# Reviewing nanobody changes against a PqqD family protein

The target was a PqqD family protein from a Clostridiales bacterium.

Target sequence: MKIKKGFVLRKVGGENIVVPVGEMSKSFHGMIKLNETGGFLWNFFLKEQSEEEAVAALLGEYEVSREEAERDVERFAEILRSNAFAE

Starting nanobody, numbered sequentially along the chain: DVQLVESGGGVVQPGGSLRLSCVASGYISDFFLVGWYRQAPGKEREKVAHITLRLAEIYADSAKGRFTISRDESKNTVYLQMNSLRPEDTAAYYCRAIDEDDRPDYWGQGTLVTVSS

Computed backbone of the complex, before any changes:
């Protein structure tokens, strides 16, 4: 799973904001507000990664249970798929 | 089965505010991706805002800066706070939920929002 080109992530007021740019702005007309975990996963999936690799990355970065990490990765992946943000 | 019931629609003046509620009844998992859609007469249904538990809020350009989606897990309720309303926001507003496990689409019956002077 890899996030498509054409997004910019910026921290604004302590929040992670993702907006489309370039060609992506023609197909997605909106913005995405991510919490800390969502911002981490966004950056992680800028390269081709598996969901299991993302779970391992969360476990290595945060004090979370495997169950919580798996849940967060599943939800994040569904965001990418249901909005066509991933290749 | 999950049932979604919207409320909070009504008639308001331009610049006014409304808060829509979507209450889920039945058994709902934490995996639900929940959002608001709207459909004006003669137009296609469009996304307004979506939320997942703790990770993301996604807003259409038409909504950003004016609308805020939120969730109260203890009440199985998703809200859409709509501020600075304009006549072009007039539409039927629908709640939608997607259960990741089985991936069924659940839709409410809608609540009407009319913005006119």
């Amino acid at each position: 799973m890899k996030i498509k080109k054409g997004f910019v992530l910026r921290k604004v007021g302590g929040e992670n904001i993702v907006v489309p740019v370039g060609e992506m702005s023609k197909s997605f007309h909106g913005m995405i507000k991510l919490n800390e975990t969502g911002g981490f996963l966004w950056n992680f999936f800028l390269k081709e990664q598996s969901e299991e690799e993302a779970v391992a990355a969360l476990l290595g970065e945060y004090e979370v249970s495997r169950e919580e990490a798996e849940r967060d990765v599943e939800r994040f992946a569904e965001i990418l798929r249901s909005n066509a943000f991933a290749e | 089965d999950v049932q979604l019931v919207e409320s909070g629609g009504g008639v308001v003046q331009p610049g006014g505010s409304l808060r829509l509620s979507c209450v889920a009844s039945g058994y709902i998992s934490d995996f639900f991706l929940v959002g608001w859609y709207r459909q004006a007469p003669g137009k296609e249904r469009e996304k307004v805002a979506h939320i997942t538990l703790r990770l993301a809020e996604i807003y259409a350009d038409s909504a950003k800066g004016r609308f805020t989606i939120s969730r109260d897990e203890s009440k199985n309720t998703v809200y859409l706070q709509m501020n600075s309303l304009r006549p072009e926001d007039t539409a039927a507003y629908y709640c939608r939920a997607i259960d990741e496990d089985d991936r069924p689409d659940y839709w409410g019956q809608g609540t009407l929002v009319t913005v006119s002077s």

All structures and outcomes described here were computed, not measured.

## Ser29 to Gly and Leu53 to Ala

Ser29 to Gly in CDR1, with Leu53 to Ala in CDR2, made the nanobody far more likely to bind, by the model. The starting design had no reliable placement on the target. Now Ala53 rested against the target's helical Arg75, while Gly29 made no lasting contact. Smaller side chains may have let the loops settle, though neither change was tested alone. This mutant became the reference.

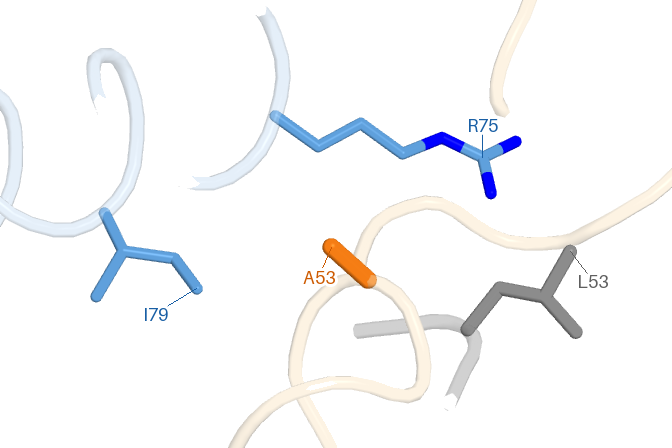
Leu53 to Ala near target Arg75 and Ile79, with the old side chain gray, the new one orange and target residues blue. These views use one predicted model apiece and draw its polar contacts as dashes; some don't hold up in repeat predictions, and the text doesn't count them.

## Phe32 to Tyr and Tyr59 to Trp

Phe32 to Tyr in CDR1 and Tyr59 to Trp in CDR2 were together predicted to be highly damaging. In the reference, Phe32 touched target Glu78, while Tyr59 lay against target Met31 and Lys33 and shared a backbone hydrogen bond with Met31. The mutant could not be placed reliably, leaving the cause unresolved.

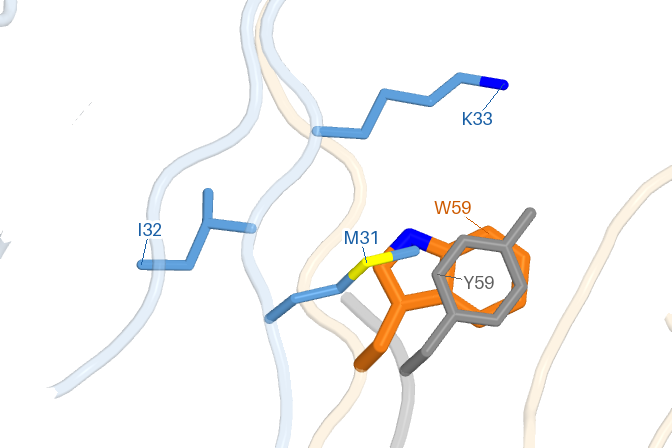
Tyr59 to Trp beside target Met31, Ile32 and Lys33.

## Phe32 to Arg and Arg54 to Tyr

Computed binding went down with Phe32 to Arg and, in CDR2, Arg54 to Tyr. Arg32 kept the contact with target Glu78 and added a salt bridge to it. Tyr54, however, only grazed target Asn35, to which the Arg54 backbone had been hydrogen-bonded. The new charge pair was not enough to carry the combination.

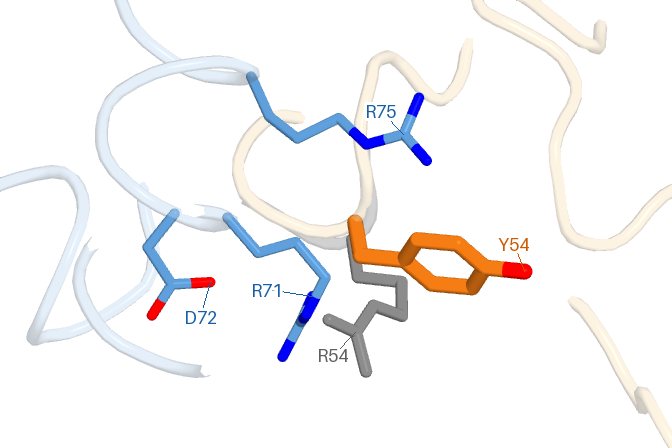
Arg54 to Tyr near target Arg71, Asp72 and Arg75.

## Arg54 to Gly and Leu55 to Gly

Changing both Arg54 and Leu55 to Gly was predicted to destabilize the complex greatly. Both had hydrogen-bonded to target Asn35 through their backbones, and Leu55 had nestled among the target's helical Thr37, Asp72, Arg75, Phe76 and Ile79. The mutant sat differently, with Gly54 hydrogen-bonded to target Glu53 and Gly55 just brushing it. Stripping away these side chains probably removed an anchor and loosened the loop.

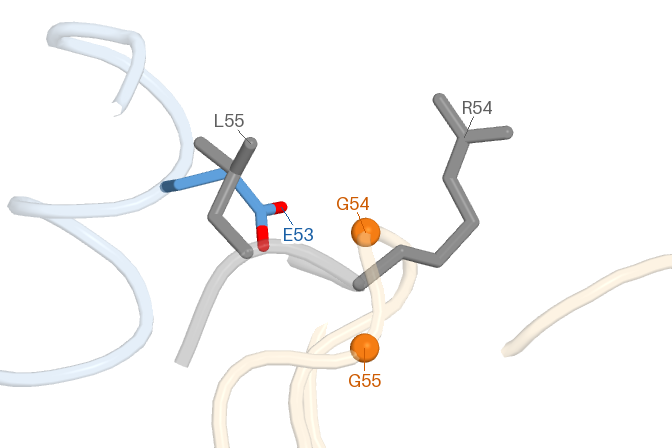
Arg54 to Gly and Leu55 to Gly near target Glu53, with the old binder laid onto the new pose.

## Tyr59 to Arg

Tyr59 to Arg alone left the nanobody much less likely to bind, by the model. No dependable pose remained. Arginine replaced a flat ring with a flexible, positive side chain, plausibly a poor partner for the target's greasy Met31 and positive Lys33.

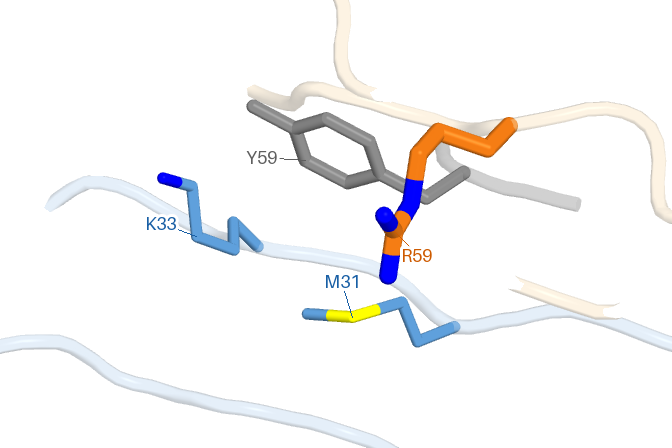
Tyr59 to Arg beside target Met31 and Lys33.

## Arg54 to His and Arg103 to Ile

Arg54 to His, combined with Arg103 to Ile in CDR3, was predicted to be damaging. His54 preserved the backbone hydrogen bond to target Asn35, and Ile103 lost only a marginal contact with target Glu78. These contacts explained little, although removing two positive charges may have mattered.

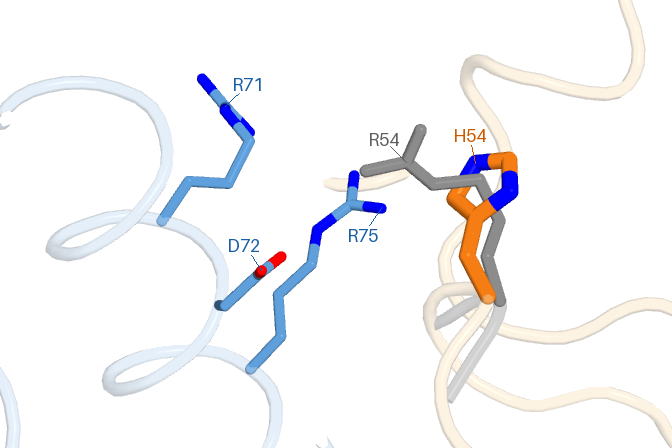
Arg54 to His near target Arg71, Asp72 and Arg75.

## Leu55 to Glu

With Leu55 to Glu, computed binding went down steeply, and the nanobody had no trustworthy placement. Leucine had occupied a site lined partly by target Phe76 and Ile79. A carboxylate there would probably have to shed water and sit close to target Asp72, making it a poor substitute for hydrocarbon.

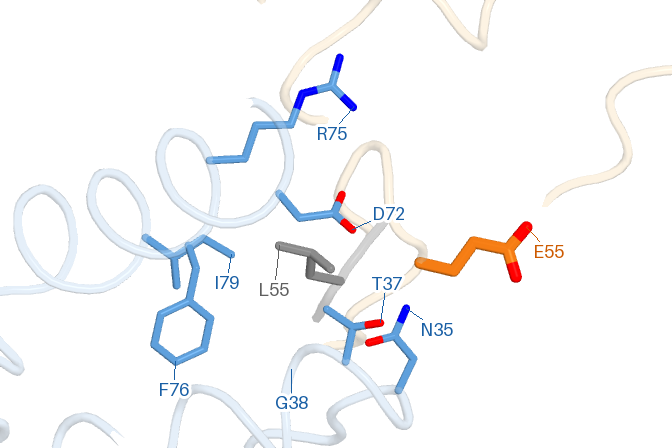
Leu55 to Glu laid onto the earlier pose, among target Asn35, Thr37, Asp72, Arg75, Phe76 and Ile79.

## Ile58 to Thr and Arg103 to Glu

Ile58 to Thr in CDR2, paired with Arg103 to Glu, was predicted to destabilize the complex severely. No reliable pose emerged. Threonine offered less hydrophobic surface to target Phe28 and Ile32, which Ile58 had touched, and Glu103 could have repelled target Glu78. Either might have contributed.

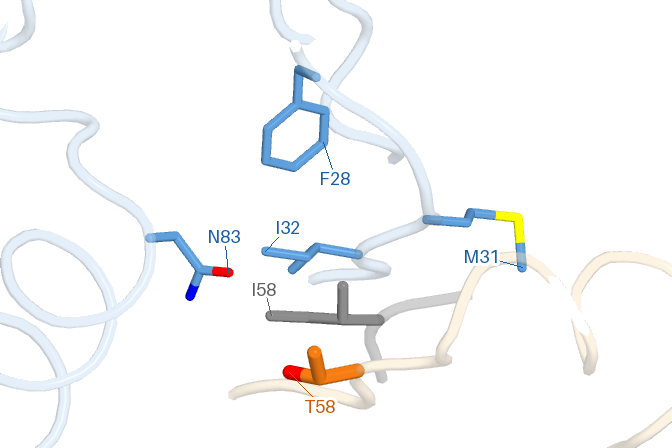
Ile58 to Thr near target Phe28, Met31, Ile32 and Asn83.

## Ile58 to Leu and Tyr59 to Phe

Ile58 to Leu with Tyr59 to Phe made binding far less likely, by the model. The mutant lacked a settled placement, although the changes merely moved a branch point and removed a hydroxyl. The fit against the target's Phe28 and its Met31 to Lys33 strand seemed to need more than generally similar chemistry.

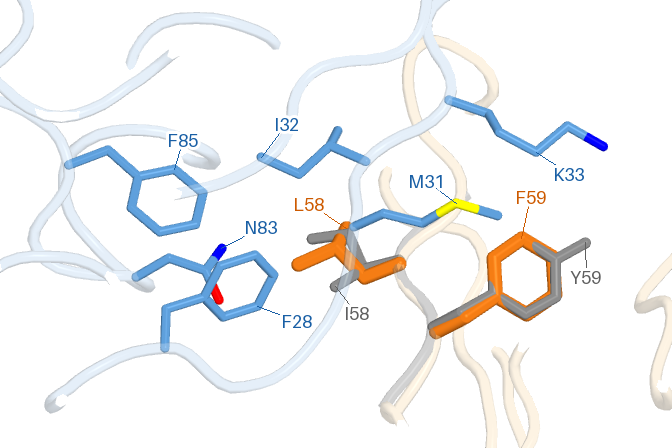
Ile58 to Leu and Tyr59 to Phe beside target Phe28, Met31, Ile32, Lys33 and Phe85.

## Ile58 to Tyr

On its own, Ile58 to Tyr was predicted to be very damaging. Tyrosine hydrogen-bonded to the backbone of target His29 and touched target Gly30 and Ile32, but lost the contact with Phe28. The binder's framework Asp61 also lost its backbone hydrogen bond with His29. The long ring apparently disturbed a site better suited to compact isoleucine.

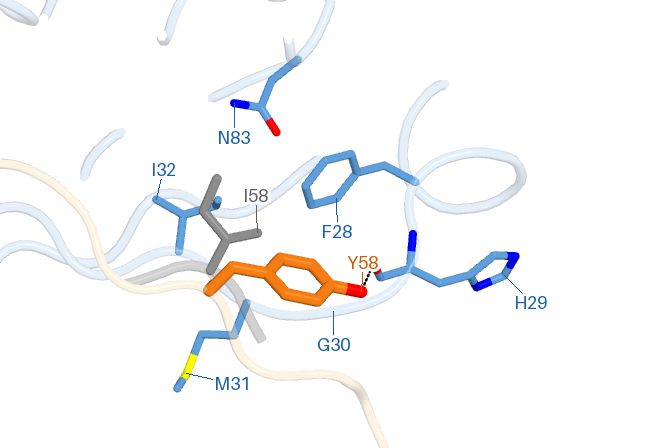
Ile58 to Tyr near target Phe28, His29, Gly30 and Ile32.

## Thr52 to Phe

Computed binding went up sharply with Thr52 to Phe in CDR2. Both side chains touched the target's helical Ile79, but the ring probably covered that hydrophobic residue more fully. The binder's Ile58 also gained a contact with target Phe85, suggesting a closer fit beyond the changed position. This mutant replaced the reference.

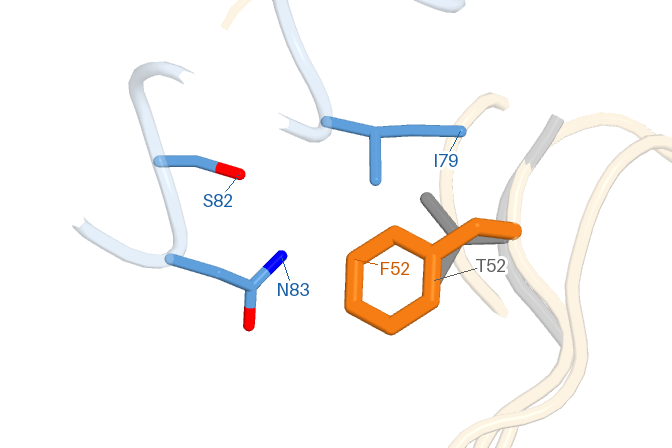
Thr52 to Phe beside target Ile79, Ser82 and Asn83.

## Ala53 to Pro and Arg54 to Leu

Against the new reference, Ala53 to Pro with Arg54 to Leu was predicted to destabilize the complex strongly. Pro53 lost alanine's contact with target Arg75, while Leu54 retained the backbone hydrogen bond to target Asn35. Proline restricts the backbone and may have distorted this part of CDR2.

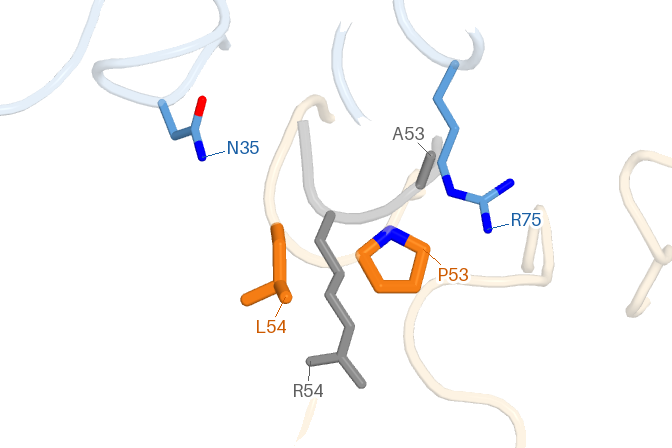
Ala53 to Pro and Arg54 to Leu near target Asn35 and Arg75.

## Asp30 to Thr

Asp30 to Thr in CDR1 was predicted to be tolerated, with computed binding about level. Aspartate had formed a salt bridge with target Arg71 and a backbone hydrogen bond to target Arg75, whereas threonine made no persistent contact. Those interactions seemed dispensable, perhaps because water competes well for exposed polar groups. The reference kept Asp30.

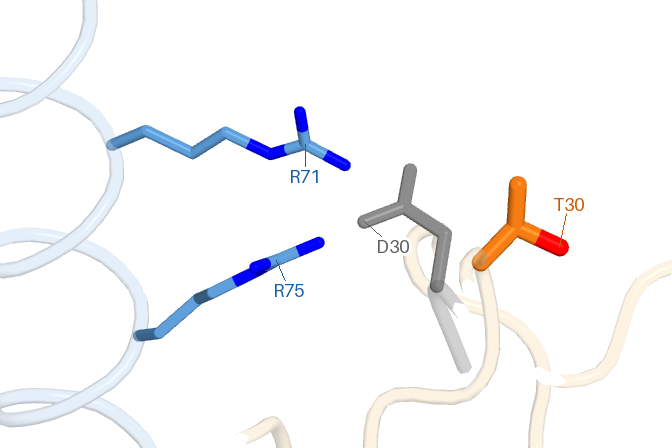
Asp30 to Thr beside target Arg71 and Arg75.

## Ala53 to Pro

Ala53 to Pro by itself sent computed binding down. Proline only skimmed target Arg75, and the binder's Leu55 and Tyr59 lost contact with target Asp72 and Lys33, respectively. A new backbone hydrogen bond from binder Phe31 to Arg75 and added contact between binder Glu57 and Lys33 did not compensate. The loss was smaller than with Arg54 to Leu included, implying that leucine had carried its own cost.

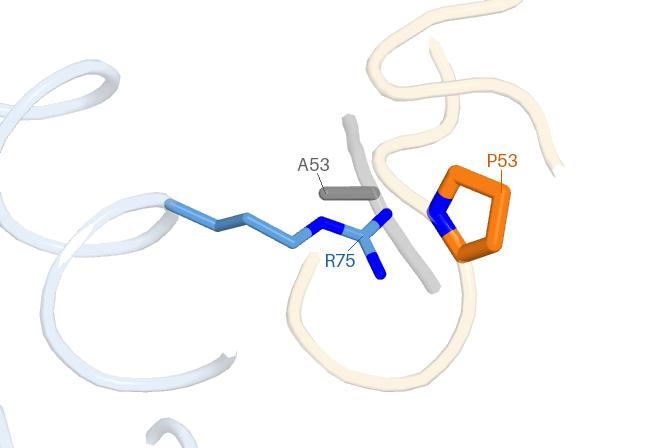
Ala53 to Pro beside target Arg75.

## Ile28 to Thr and Leu55 to Asn

Ile28 to Thr in CDR1 and Leu55 to Asn made a mutant much less likely to bind, by the model. Binder position 28 had no stable target contact either way. Asn55 kept the backbone hydrogen bond with target Asn35 but lost leucine's packing against the helices, the likelier cause. Elsewhere, binder Arg103 gained a salt bridge with target Glu78, and Asp30 lost its hydrogen bond to target Arg75.

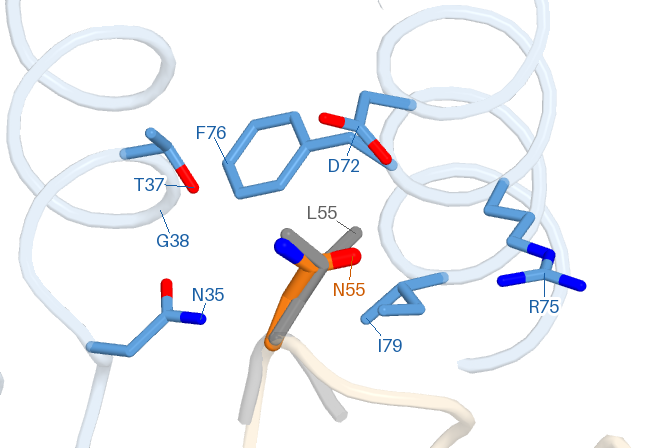
Leu55 to Asn among target Asn35, Thr37, Asp72, Arg75, Phe76 and Ile79.

## Arg54 to Leu and Ala56 to Val

Two CDR2 changes, Arg54 to Leu and Ala56 to Val, were predicted to destabilize the complex. Ala56 had lightly touched target Ile32, Lys33, Leu34 and Ile79, whereas valine pressed against Leu34 and Ile79. Leu54 kept its backbone bond to target Asn35, but binder Asp30 lost its bond to target Arg75. Crowding by valine or the loss of arginine could have been responsible.

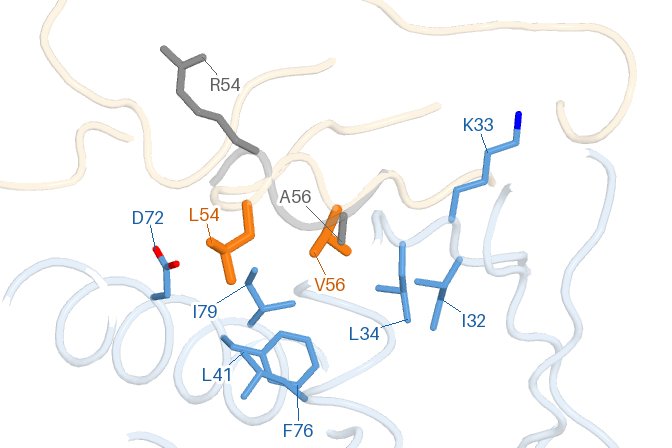
Ala56 to Val and Arg54 to Leu near target Ile32, Leu34, Asp72, Phe76 and Ile79.

## Arg54 to His and Tyr59 to Gly

Computed binding went down heavily for Arg54 to His with Tyr59 to Gly. The model found no convincing placement. His54 had been compatible with a defined pose in an earlier mutant, so suspicion fell mainly on glycine, which left no side chain to meet target Met31 and Lys33.

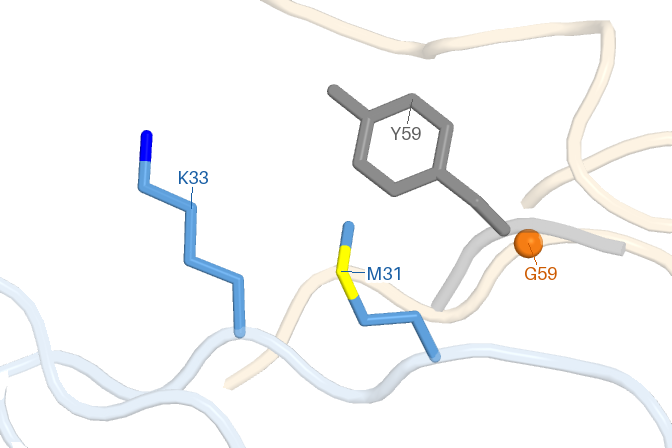
Tyr59 to Gly beside target Met31 and Lys33.

## Phe32 to Tyr and Glu57 to Arg

Phe32 to Tyr, together with Glu57 to Arg in CDR2, was predicted to be damaging. Tyr32 still touched target Glu78 and Ile79, adding hydrogen bonds to the Glu78 backbone and target Ser82. Arg57 kept the backbone bond with target Lys33 and formed a salt bridge with target Glu15, but replaced glutamate's salt bridge to Lys33 with a like-charge encounter. That repulsion may have outweighed the gains. Binder Asp30 again lost its bond to target Arg75.

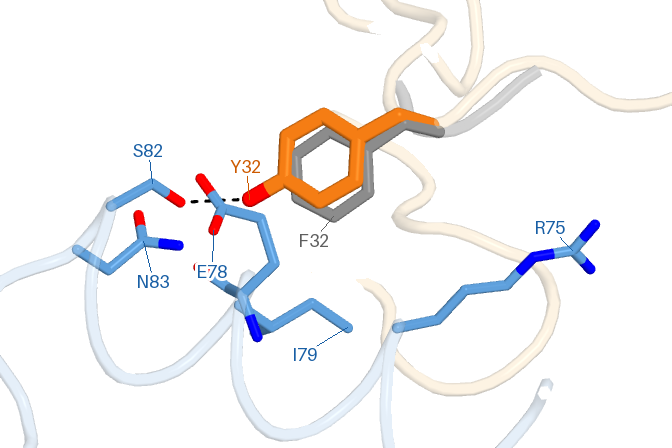
Phe32 to Tyr near target Arg75, Glu78, Ile79 and Ser82.

## The final design and the target's preferences

The best design carried Ser29 to Gly, Thr52 to Phe and Leu53 to Ala. It had a confidently modelled interface and was far more likely to bind than the start, by the model.

Final sequence: DVQLVESGGGVVQPGGSLRLSCVASGYIGDFFLVGWYRQAPGKEREKVAHIFARLAEIYADSAKGRFTISRDESKNTVYLQMNSLRPEDTAAYYCRAIDEDDRPDYWGQGTLVTVSS

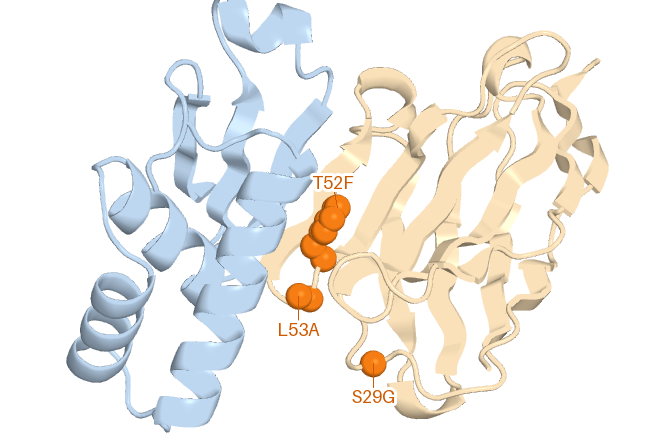
The final complex, with the target pale blue, the binder pale orange and side chains that differ from the start as orange spheres.

The predictions favored an interface carried by CDR2. Binder Leu55, Glu57 and Tyr59 made backbone hydrogen bonds with target Asn35, Lys33 and Met31, and framework Asp61 continued the pairing at His29. Against the target's helices, the preferred side chains were hydrophobic leucine at binder position 55, a phenyl ring at 52 over Ile79, and small alanine at 53 beside Arg75. Along the strand, they were isoleucine at 58 against target Phe28, Ile32 and Phe85, and tyrosine at 59 against Met31 and Lys33.

Glu57, opposite target Lys33, also looked worth keeping, as did Arg54, Ala56 and Phe32, although these were only changed in combinations. Binder position 30 accepted threonine.

The predictions argued against polar residues or glycine at binder position 55, proline at 53, a long ring at 58 and replacing Tyr59. They favored preserving the close hydrophobic fit and backbone pairing over adding salt bridges or hydrogen bonds at their expense.